# Fitting a nanobody to an AlpA family regulator

A binding site that mixes exposed backbone, charged side chains and nonpolar patches poses a chemical problem: a binder must cover the nonpolar surface while compensating the polar groups it removes from water. Here, such a site spanned helices and loops of an AlpA family transcriptional regulator from Burkholderiales.

Target sequence, possibly a single domain of the protein: MKNTTAAPVVSPSIDTAPPPTLPAIGLSTWAQIDPFLPIGRETWRKLVRAGKAPQPIRLSLTCVAYRNEEVHKYLADPLGYRA

Starting nanobody: QLQLVESGGGLVQAGGSLRLSCTASGSSMLMGWFRQGPGKEREFVAYIDTDSGRTYYADSVKGRFTISRDNAKNTLYLQMNSLKSEDTAVYYCAAFEDSRPDEKVWGKGTRVTVSS

Backbone model:
């Protein structure tokens, strides 16, 4: 059973311009992936710890990022994703 | 151990409305509804992130069903409008437990029958 909001192109709404799409490749920070997620940061952190969300890549002592490819996999199947 | 109890199922005419409830015995981070129609596999309907309130719907129910939650009562709701015969199913509440986020917990289900 799968449902996703992570289609490669988000169609513009009638009343507002949509945000830019999440890039297909590369790295993104929490702030960059947040607008595309169907969950908030606390739930994301819990899912990451449980292996049910993309795993962070530590760029520095204070900076982590996520692979865009994995974020798209998550968005394609949020309830079934496994890292 | 988290327990989920569904209620509100019943018989309703096509075009009608019904509201399902699911009361949780403890805290959970992600709750949702699934359904299983006669002779079909269980399918996703909707879920809500209990912390942020963000929601997500299956395409087949968008615009007709609304998921919501009363955090004070640990109760999940599914408002079902414009019901169709294909919505006939046993509806299951499901949740990820805060203390055991790697396991999904299921309710017993509540039956919804949509007649023409």
């Amino acid at each position: 059973m799968k449902n996703t909001t992570a289609a490669p192109v988000v169609s513009p709404s009638i009343d507002t311009a949509p945000p830019p799409t999440l890039p297909a490749i590369g790295l993104s920070t929490w702030a960059q992936i947040d607008p595309f997620l169907p969950i908030g940061r606390e739930t994301w952190r819990k899912l990451v710890r449980a292996g049910k969300a993309p795993q962070p890549i530590r760029l520095s002592l204070t900076c982590v990022a996520y692979r865009n490819e994995e974020v798209h996999k998550y968005l394609a199947d949020p309830l079934g994703y496994r890292a | 151990q988290l327990q989920l109890v569904e209620s509100g199922g019943g018989l309703v005419q096509a075009g009608g409305s019904l509201r399902l409830s699911c009361t949780a015995s403890g805290s959970s981070m992600l709750m949702g509804w699934f359904r299983q129609g006669p002779g079909k596999e269980r399918e996703f309907v909707a879920y809500i992130d209990t912390d942020s309130g963000r929601t997500y719907y299956a395409d087949s129910v968008k615009g007709r069903f609304t998921i919501s939650r009363d955090n004070a009562k640990n109760t999940l709701y599914l408002q079902m409008n414009s019901l169709k015969s294909e919505d006939t199913a046993v509806y299951y509440c499901a949740a990820f437990e805060d203390s055991r986020p790697d396991e999904k917990v299921w309710g017993k289900g509540t039956r919804v029958t949509v007649s023409s």

Residues are numbered sequentially along each chain, without an antibody numbering scheme. All structures and binding effects were computed and would need experiments to confirm them.

In the starting model, binder D49, S52 and R54 hydrogen-bonded to the backbone of the target loop from L37 to G40. Binder F34, F44 and Y47 gathered around target L79. Each candidate was compared with the current lead, the best design up to that point.

## R54→F

Binder R54 formed a salt bridge with target D34, hydrogen-bonded to the backbone of D34, L37 and I39, and lay against P38 and I39. With phenylalanine in its place, predicted binding was much weaker. No reliable pose emerged, but an aromatic ring offers neither the charge nor the hydrogen-bond donors of arginine, which probably explained the loss.

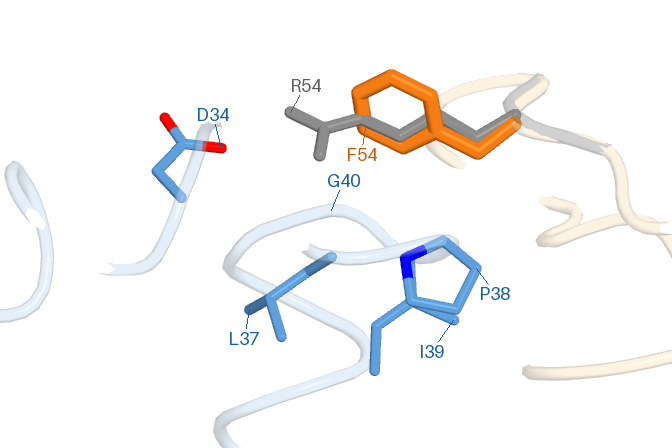
R54→F on the earlier pose, with the old side chain gray, the new one orange and target D34, L37, P38, I39 and G40 blue. Here and below, any dashes link polar atoms that lie close in one sampled model; a bond that most other predictions lack is treated as absent in the text.

## D51→K

Binder D51 only grazed target E42 and T43. Reversing its charge sent computed binding sharply down and left the binder's placement uncertain. Such light contacts did not explain so large an effect.

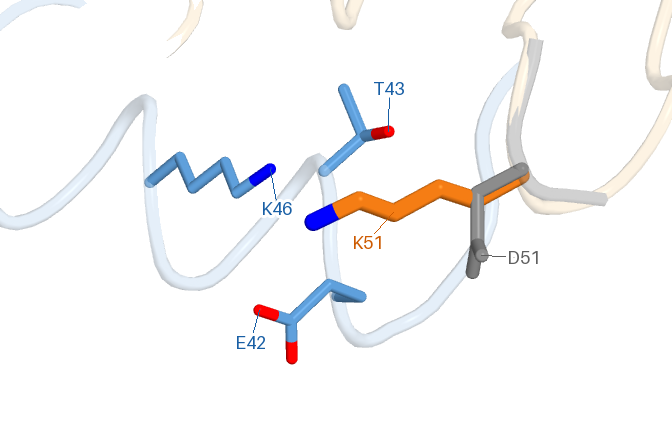
D51→K on the earlier pose, beside target E42, T43 and K46.

## S52→M, Y56→F and F96→I

Binder S52 hydrogen-bonded to the backbone of target G40, while Y56 rested on target P38 and F96 brushed target L79. The candidate changing all three was predicted to bind far more weakly. It could not be placed with confidence. Loss of the serine hydroxyl was a plausible cause, although the changes were not separated.

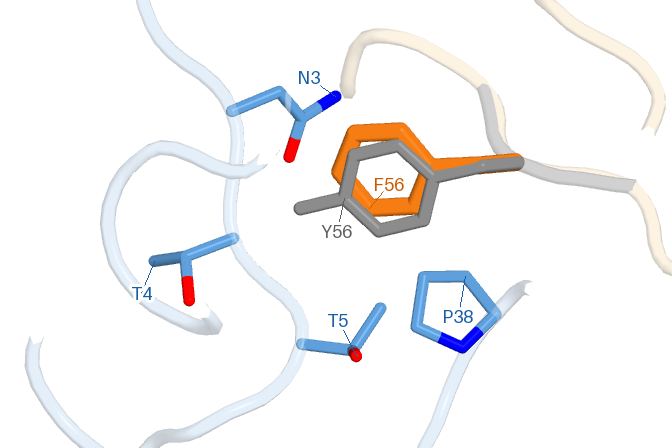
Y56→F on the earlier pose, with target N3, T4, T5 and P38.

## Y47→T

The ring of binder Y47 lay against target P38 and L79. Shortening it to threonine was predicted to be roughly harmless, and the starting design remained the current lead. In a shifted pose, T47 kept only the contact with target L79, and binder D49 stopped packing against target T43. The full ring therefore seemed dispensable in this setting.

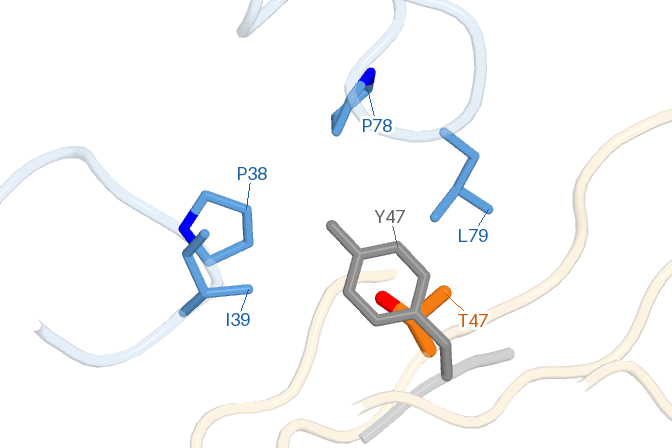
Y47→T among target P38, I39, P78 and L79.

## D49→Q, F96→R and D98→N

Binder D49 sat against target I39 and T43 and hydrogen-bonded to T43 and the G40 backbone. Binder F96 and D98 had marginal contact with target L79 and K46, respectively. Computed binding went down when all three were replaced. No dependable pose showed why, though glutamine may have been too long to preserve the aspartate's hydrogen bonds.

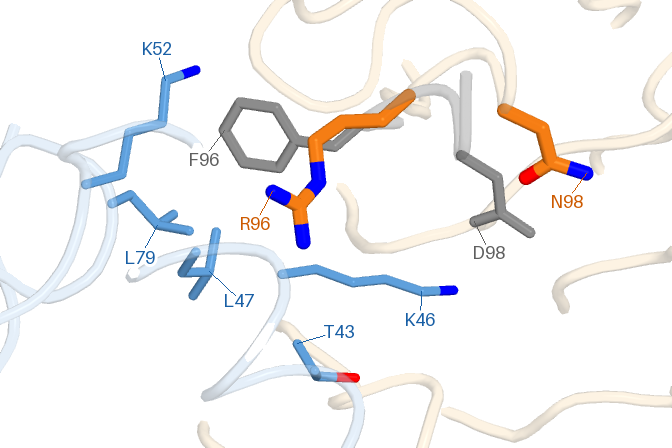
F96→R and D98→N on the earlier pose, near target K46, L47 and L79.

## Y56→W

Binder Y56 touched the target at P38. With tryptophan there, predicted binding was stronger, and this candidate became the current lead. The pose shifted, and W56 reached target I39 and L79 as well as P38. Its larger ring system probably helped by covering more nonpolar surface across the two loops.

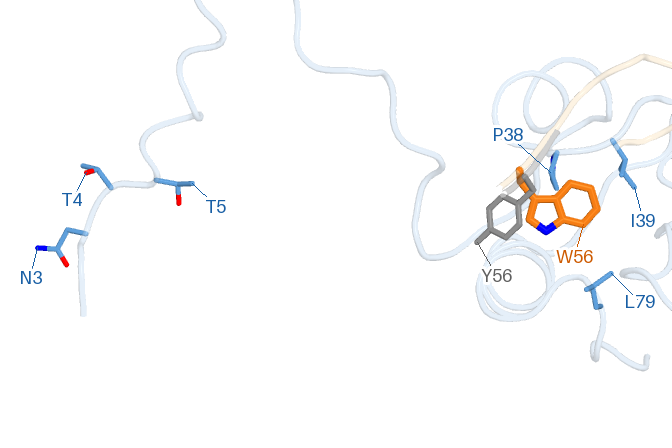
Y56→W with target P38, I39 and L79.

## D102→W

Binder D102 lay at the margin of the interface, scarcely reaching target K52. Tryptophan here was predicted to be very harmful. The resulting complex was too uncertain to interpret. A lost attraction to the lysine or poorly accommodated bulk might have contributed, but the original contact offered little explanation.

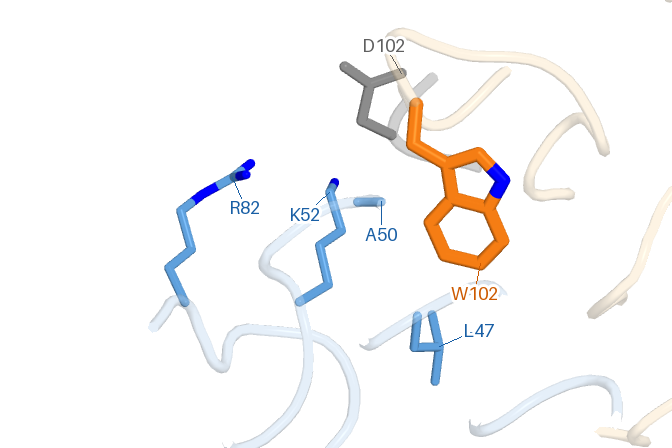
D102→W near target L47, A50, K52 and R82.

## D49→F and S52→T

Binder D49 and S52 both hydrogen-bonded to the backbone of target G40, and D49 also bonded to target T43. Replacing the pair made predicted binding much weaker, with no well-defined pose. Phenylalanine cannot make those bonds, and threonine adds a methyl group beside its hydroxyl, so either could have disturbed a close polar fit.

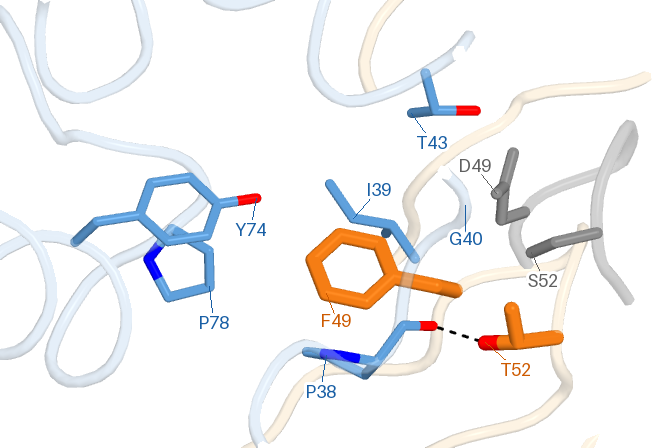
D49→F and S52→T beside target P38, I39, G40 and T43.

## M29→L, D51→G and W56→Y

In the current lead, binder M29 contacted target T43, K46 and L47, D51 leaned on target E42, and W56 covered target P38, I39 and L79. Computed binding fell steeply with the three changes, and new contacts could not be trusted. Tyrosine undid the earlier gain at position 56, while glycine may have loosened the loop carrying binder S52 and R54.

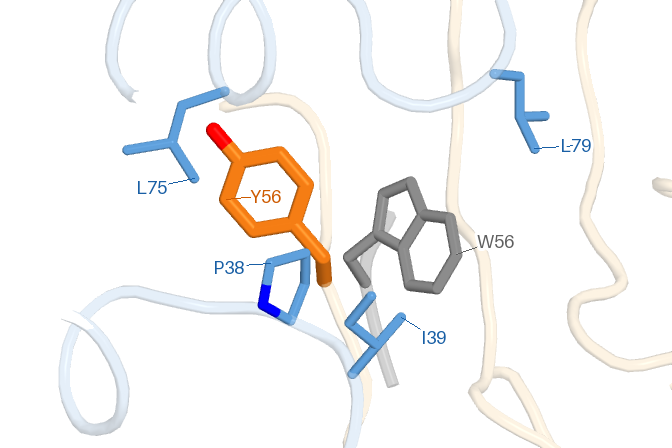
W56→Y with target P38, I39, L75 and L79.

## M29→D and R54→K

Binder M29 lay along the target helix at T43, K46 and L47, while R54 held target D34 and the nearby backbone. This candidate was predicted to bind far more weakly. Its geometry was unresolved. Lysine keeps the positive charge but lacks arginine's broad, planar array of donors, making it a plausible cause, although this comparison could not clear M29→D.

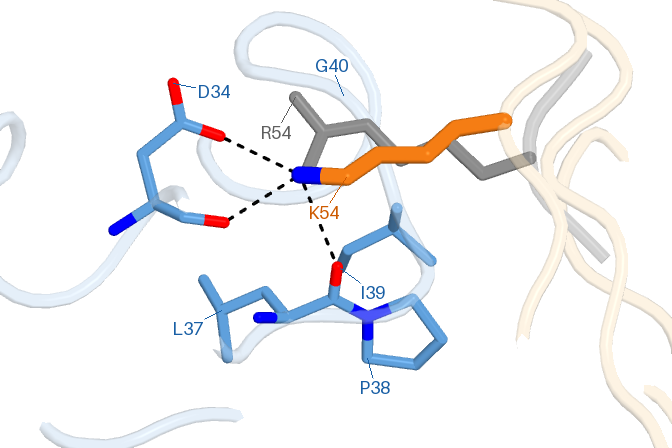
R54→K facing target D34, L37, P38, I39 and G40.

## D49→I, F96→V and P101→D

Binder D49 hydrogen-bonded to target G40 and T43, F96 skimmed target L79, and P101 rested on target A50. Together, the changes were predicted to be strongly harmful, and no convincing pose was found. Isoleucine may have left the target's polar groups without a partner, though the other changes could also have mattered.

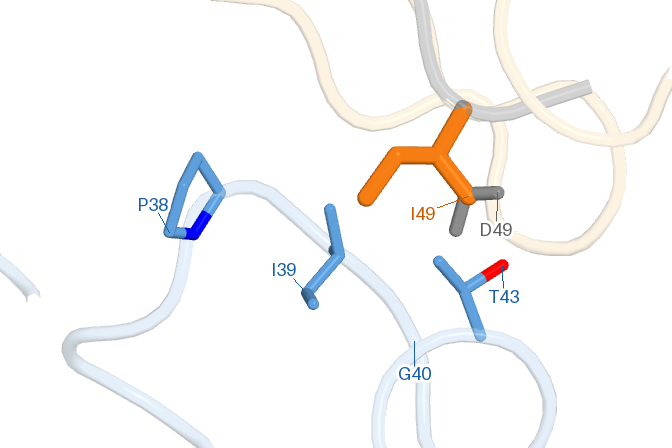
D49→I on the earlier pose, next to target P38, I39, G40 and T43.

## T50→V and D98→I

Binder T50 had no persistent contact with the target, whereas D98 formed a salt bridge with target K46 in the current lead. Computed binding went up, and both changes were carried forward alongside W56.

V50 likewise made no steady contact, but I98 packed against target K46, L47 and A50. Binder F96 gained contact with target L47, while binder P101 left target A50. Nonpolar packing along this helix may have outweighed the salt bridge, since water competes strongly for exposed charges. An indirect contribution from V50 remained possible.

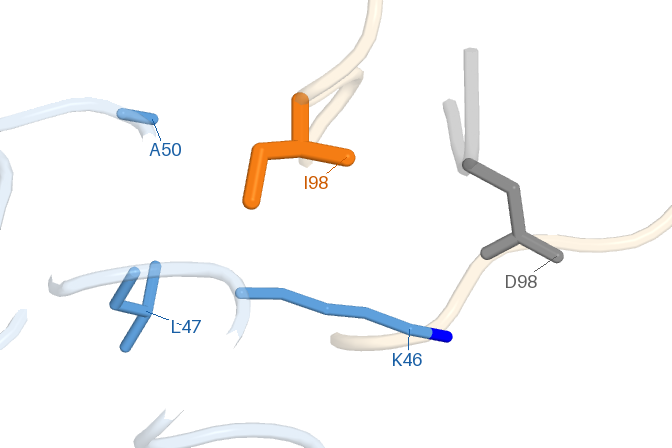
D98→I against target K46, L47 and A50, with the old binder laid onto the new pose.

## M29→D, W56→Y and E97→D

Binder M29 now touched target K46 and L47, W56 lay on target P38 and P78, and E97 had no lasting target contact. The candidate was predicted to bind more tightly and became the current lead with all three changes.

D29 formed a salt bridge with target K46, Y56 kept both proline contacts, and D97 still had no steady partner on the target. Binder Y47 gained packing against target P38, while binder L30, F96 and I98 lost theirs against target T43, L47 and A50, respectively. Giving K46 an acidic partner again may have driven the gain, though no change was isolated. The result also suggested that R54→K had been the main liability in its earlier pairing with M29→D.

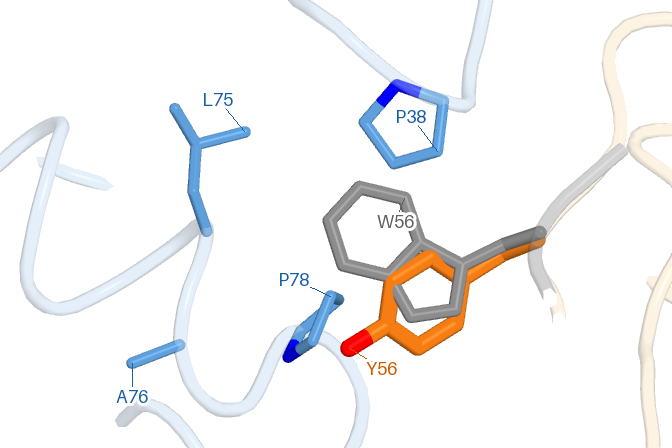
W56→Y near target P38, L75, A76 and P78.

## D49→N, R54→K and I98→E

Binder D49 and R54 still hydrogen-bonded to the target loop. Binder I98 packed against target K46 and L47 and made a backbone hydrogen bond to target K52. Predicted binding was far weaker after these changes, and the binder could not be positioned reliably. Even similar side chains may have disrupted the loop's hydrogen bonds, while glutamate brought charge to a nonpolar contact.

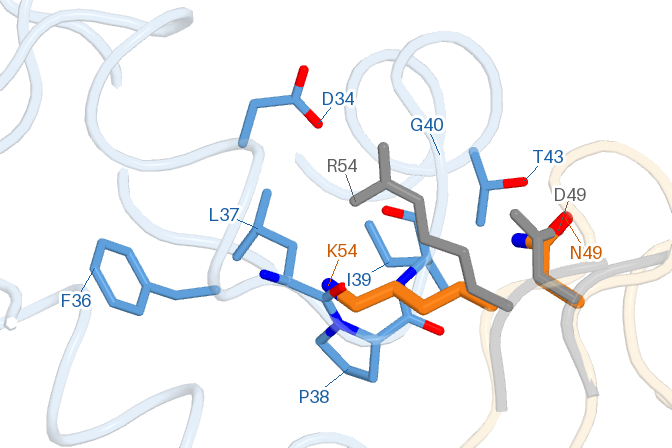
R54→K and D49→N on the earlier pose, with target D34, L37, I39, G40 and T43.

## Y47→K and S52→A

Binder Y47 now spanned target P38, I39, P78 and L79, and S52 retained its bond to target G40. Computed binding dropped greatly when both were replaced. No credible pose was available, but removing the serine hydroxyl and introducing a charge among nonpolar residues were both reasonable explanations.

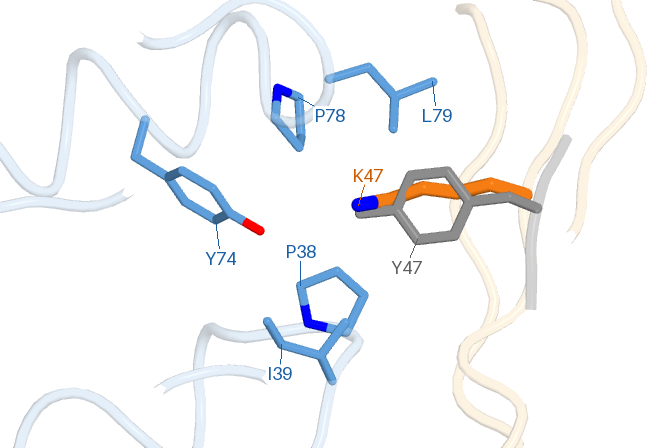
Y47→K among target P38, I39, Y74, P78 and L79.

## D51→T and R54→V

Binder D51 lightly touched target E42 and T43, while R54 engaged target D34 and the backbone of L37 and I39. This pair of changes was predicted to weaken binding severely, leaving the pose in doubt. Short, nonpolar valine probably forfeited the arginine's bonds, and the change at position 51 may have added to the cost.

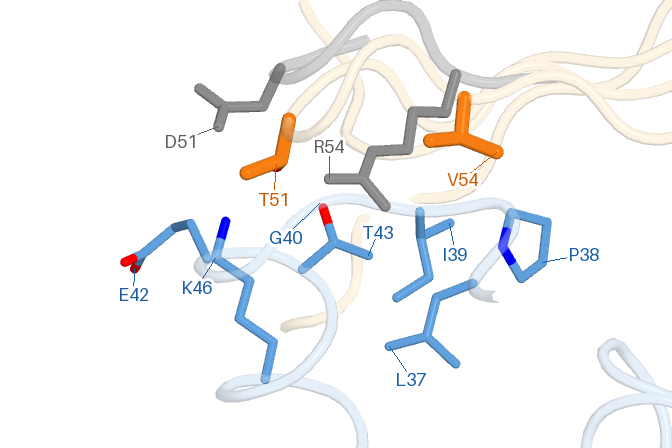
R54→V and D51→T on the earlier pose, near target L37, P38, I39, E42 and T43.

## The final design and what the target asks of a binder

The best design carried M29→D, T50→V, E97→D and D98→I, with position 56 back at tyrosine. Its predicted binding was much stronger than that of the start, and its interface was modelled with moderate confidence.

Final nanobody: QLQLVESGGGLVQAGGSLRLSCTASGSSDLMGWFRQGPGKEREFVAYIDVDSGRTYYADSVKGRFTISRDNAKNTLYLQMNSLKSEDTAVYYCAAFDISRPDEKVWGKGTRVTVSS

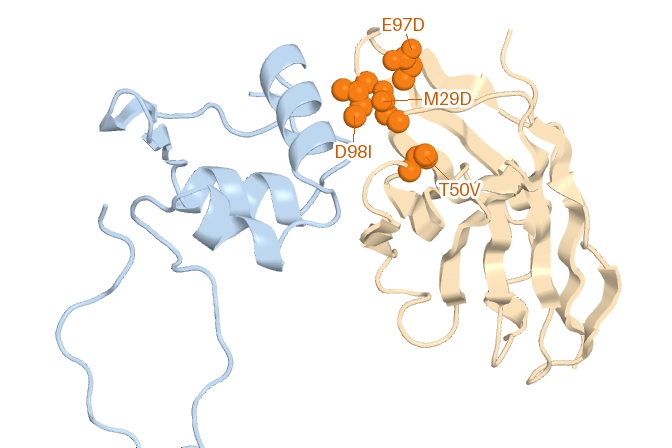
The final complex, with the target pale blue, the binder pale orange and side chains that differ from the start as orange spheres.

The predictions favored a precise polar grip on the target's L37 to G40 loop and neighboring D34 and T43. The binder supplied it with aspartate at 49, a small hydroxyl side chain at 52 and arginine at 54. Every candidate that altered these had weaker predicted binding, although only R54 was changed alone.

Beside that grip, the models favored nonpolar cover for target P38, I39, P78 and L79. It came from binder F34 and F44, which were never varied, from Y47, where threonine was tolerated in the starting design, and from tyrosine or tryptophan at 56, depending on context. At target K46 and L47, the preferred combination was an acid at binder position 29 and an aliphatic side chain at 98.

The predictions argued against trading the polar grip for nonpolar side chains, and against lysine at binder position 51 or tryptophan at 102, where light contact did not mean freedom to change.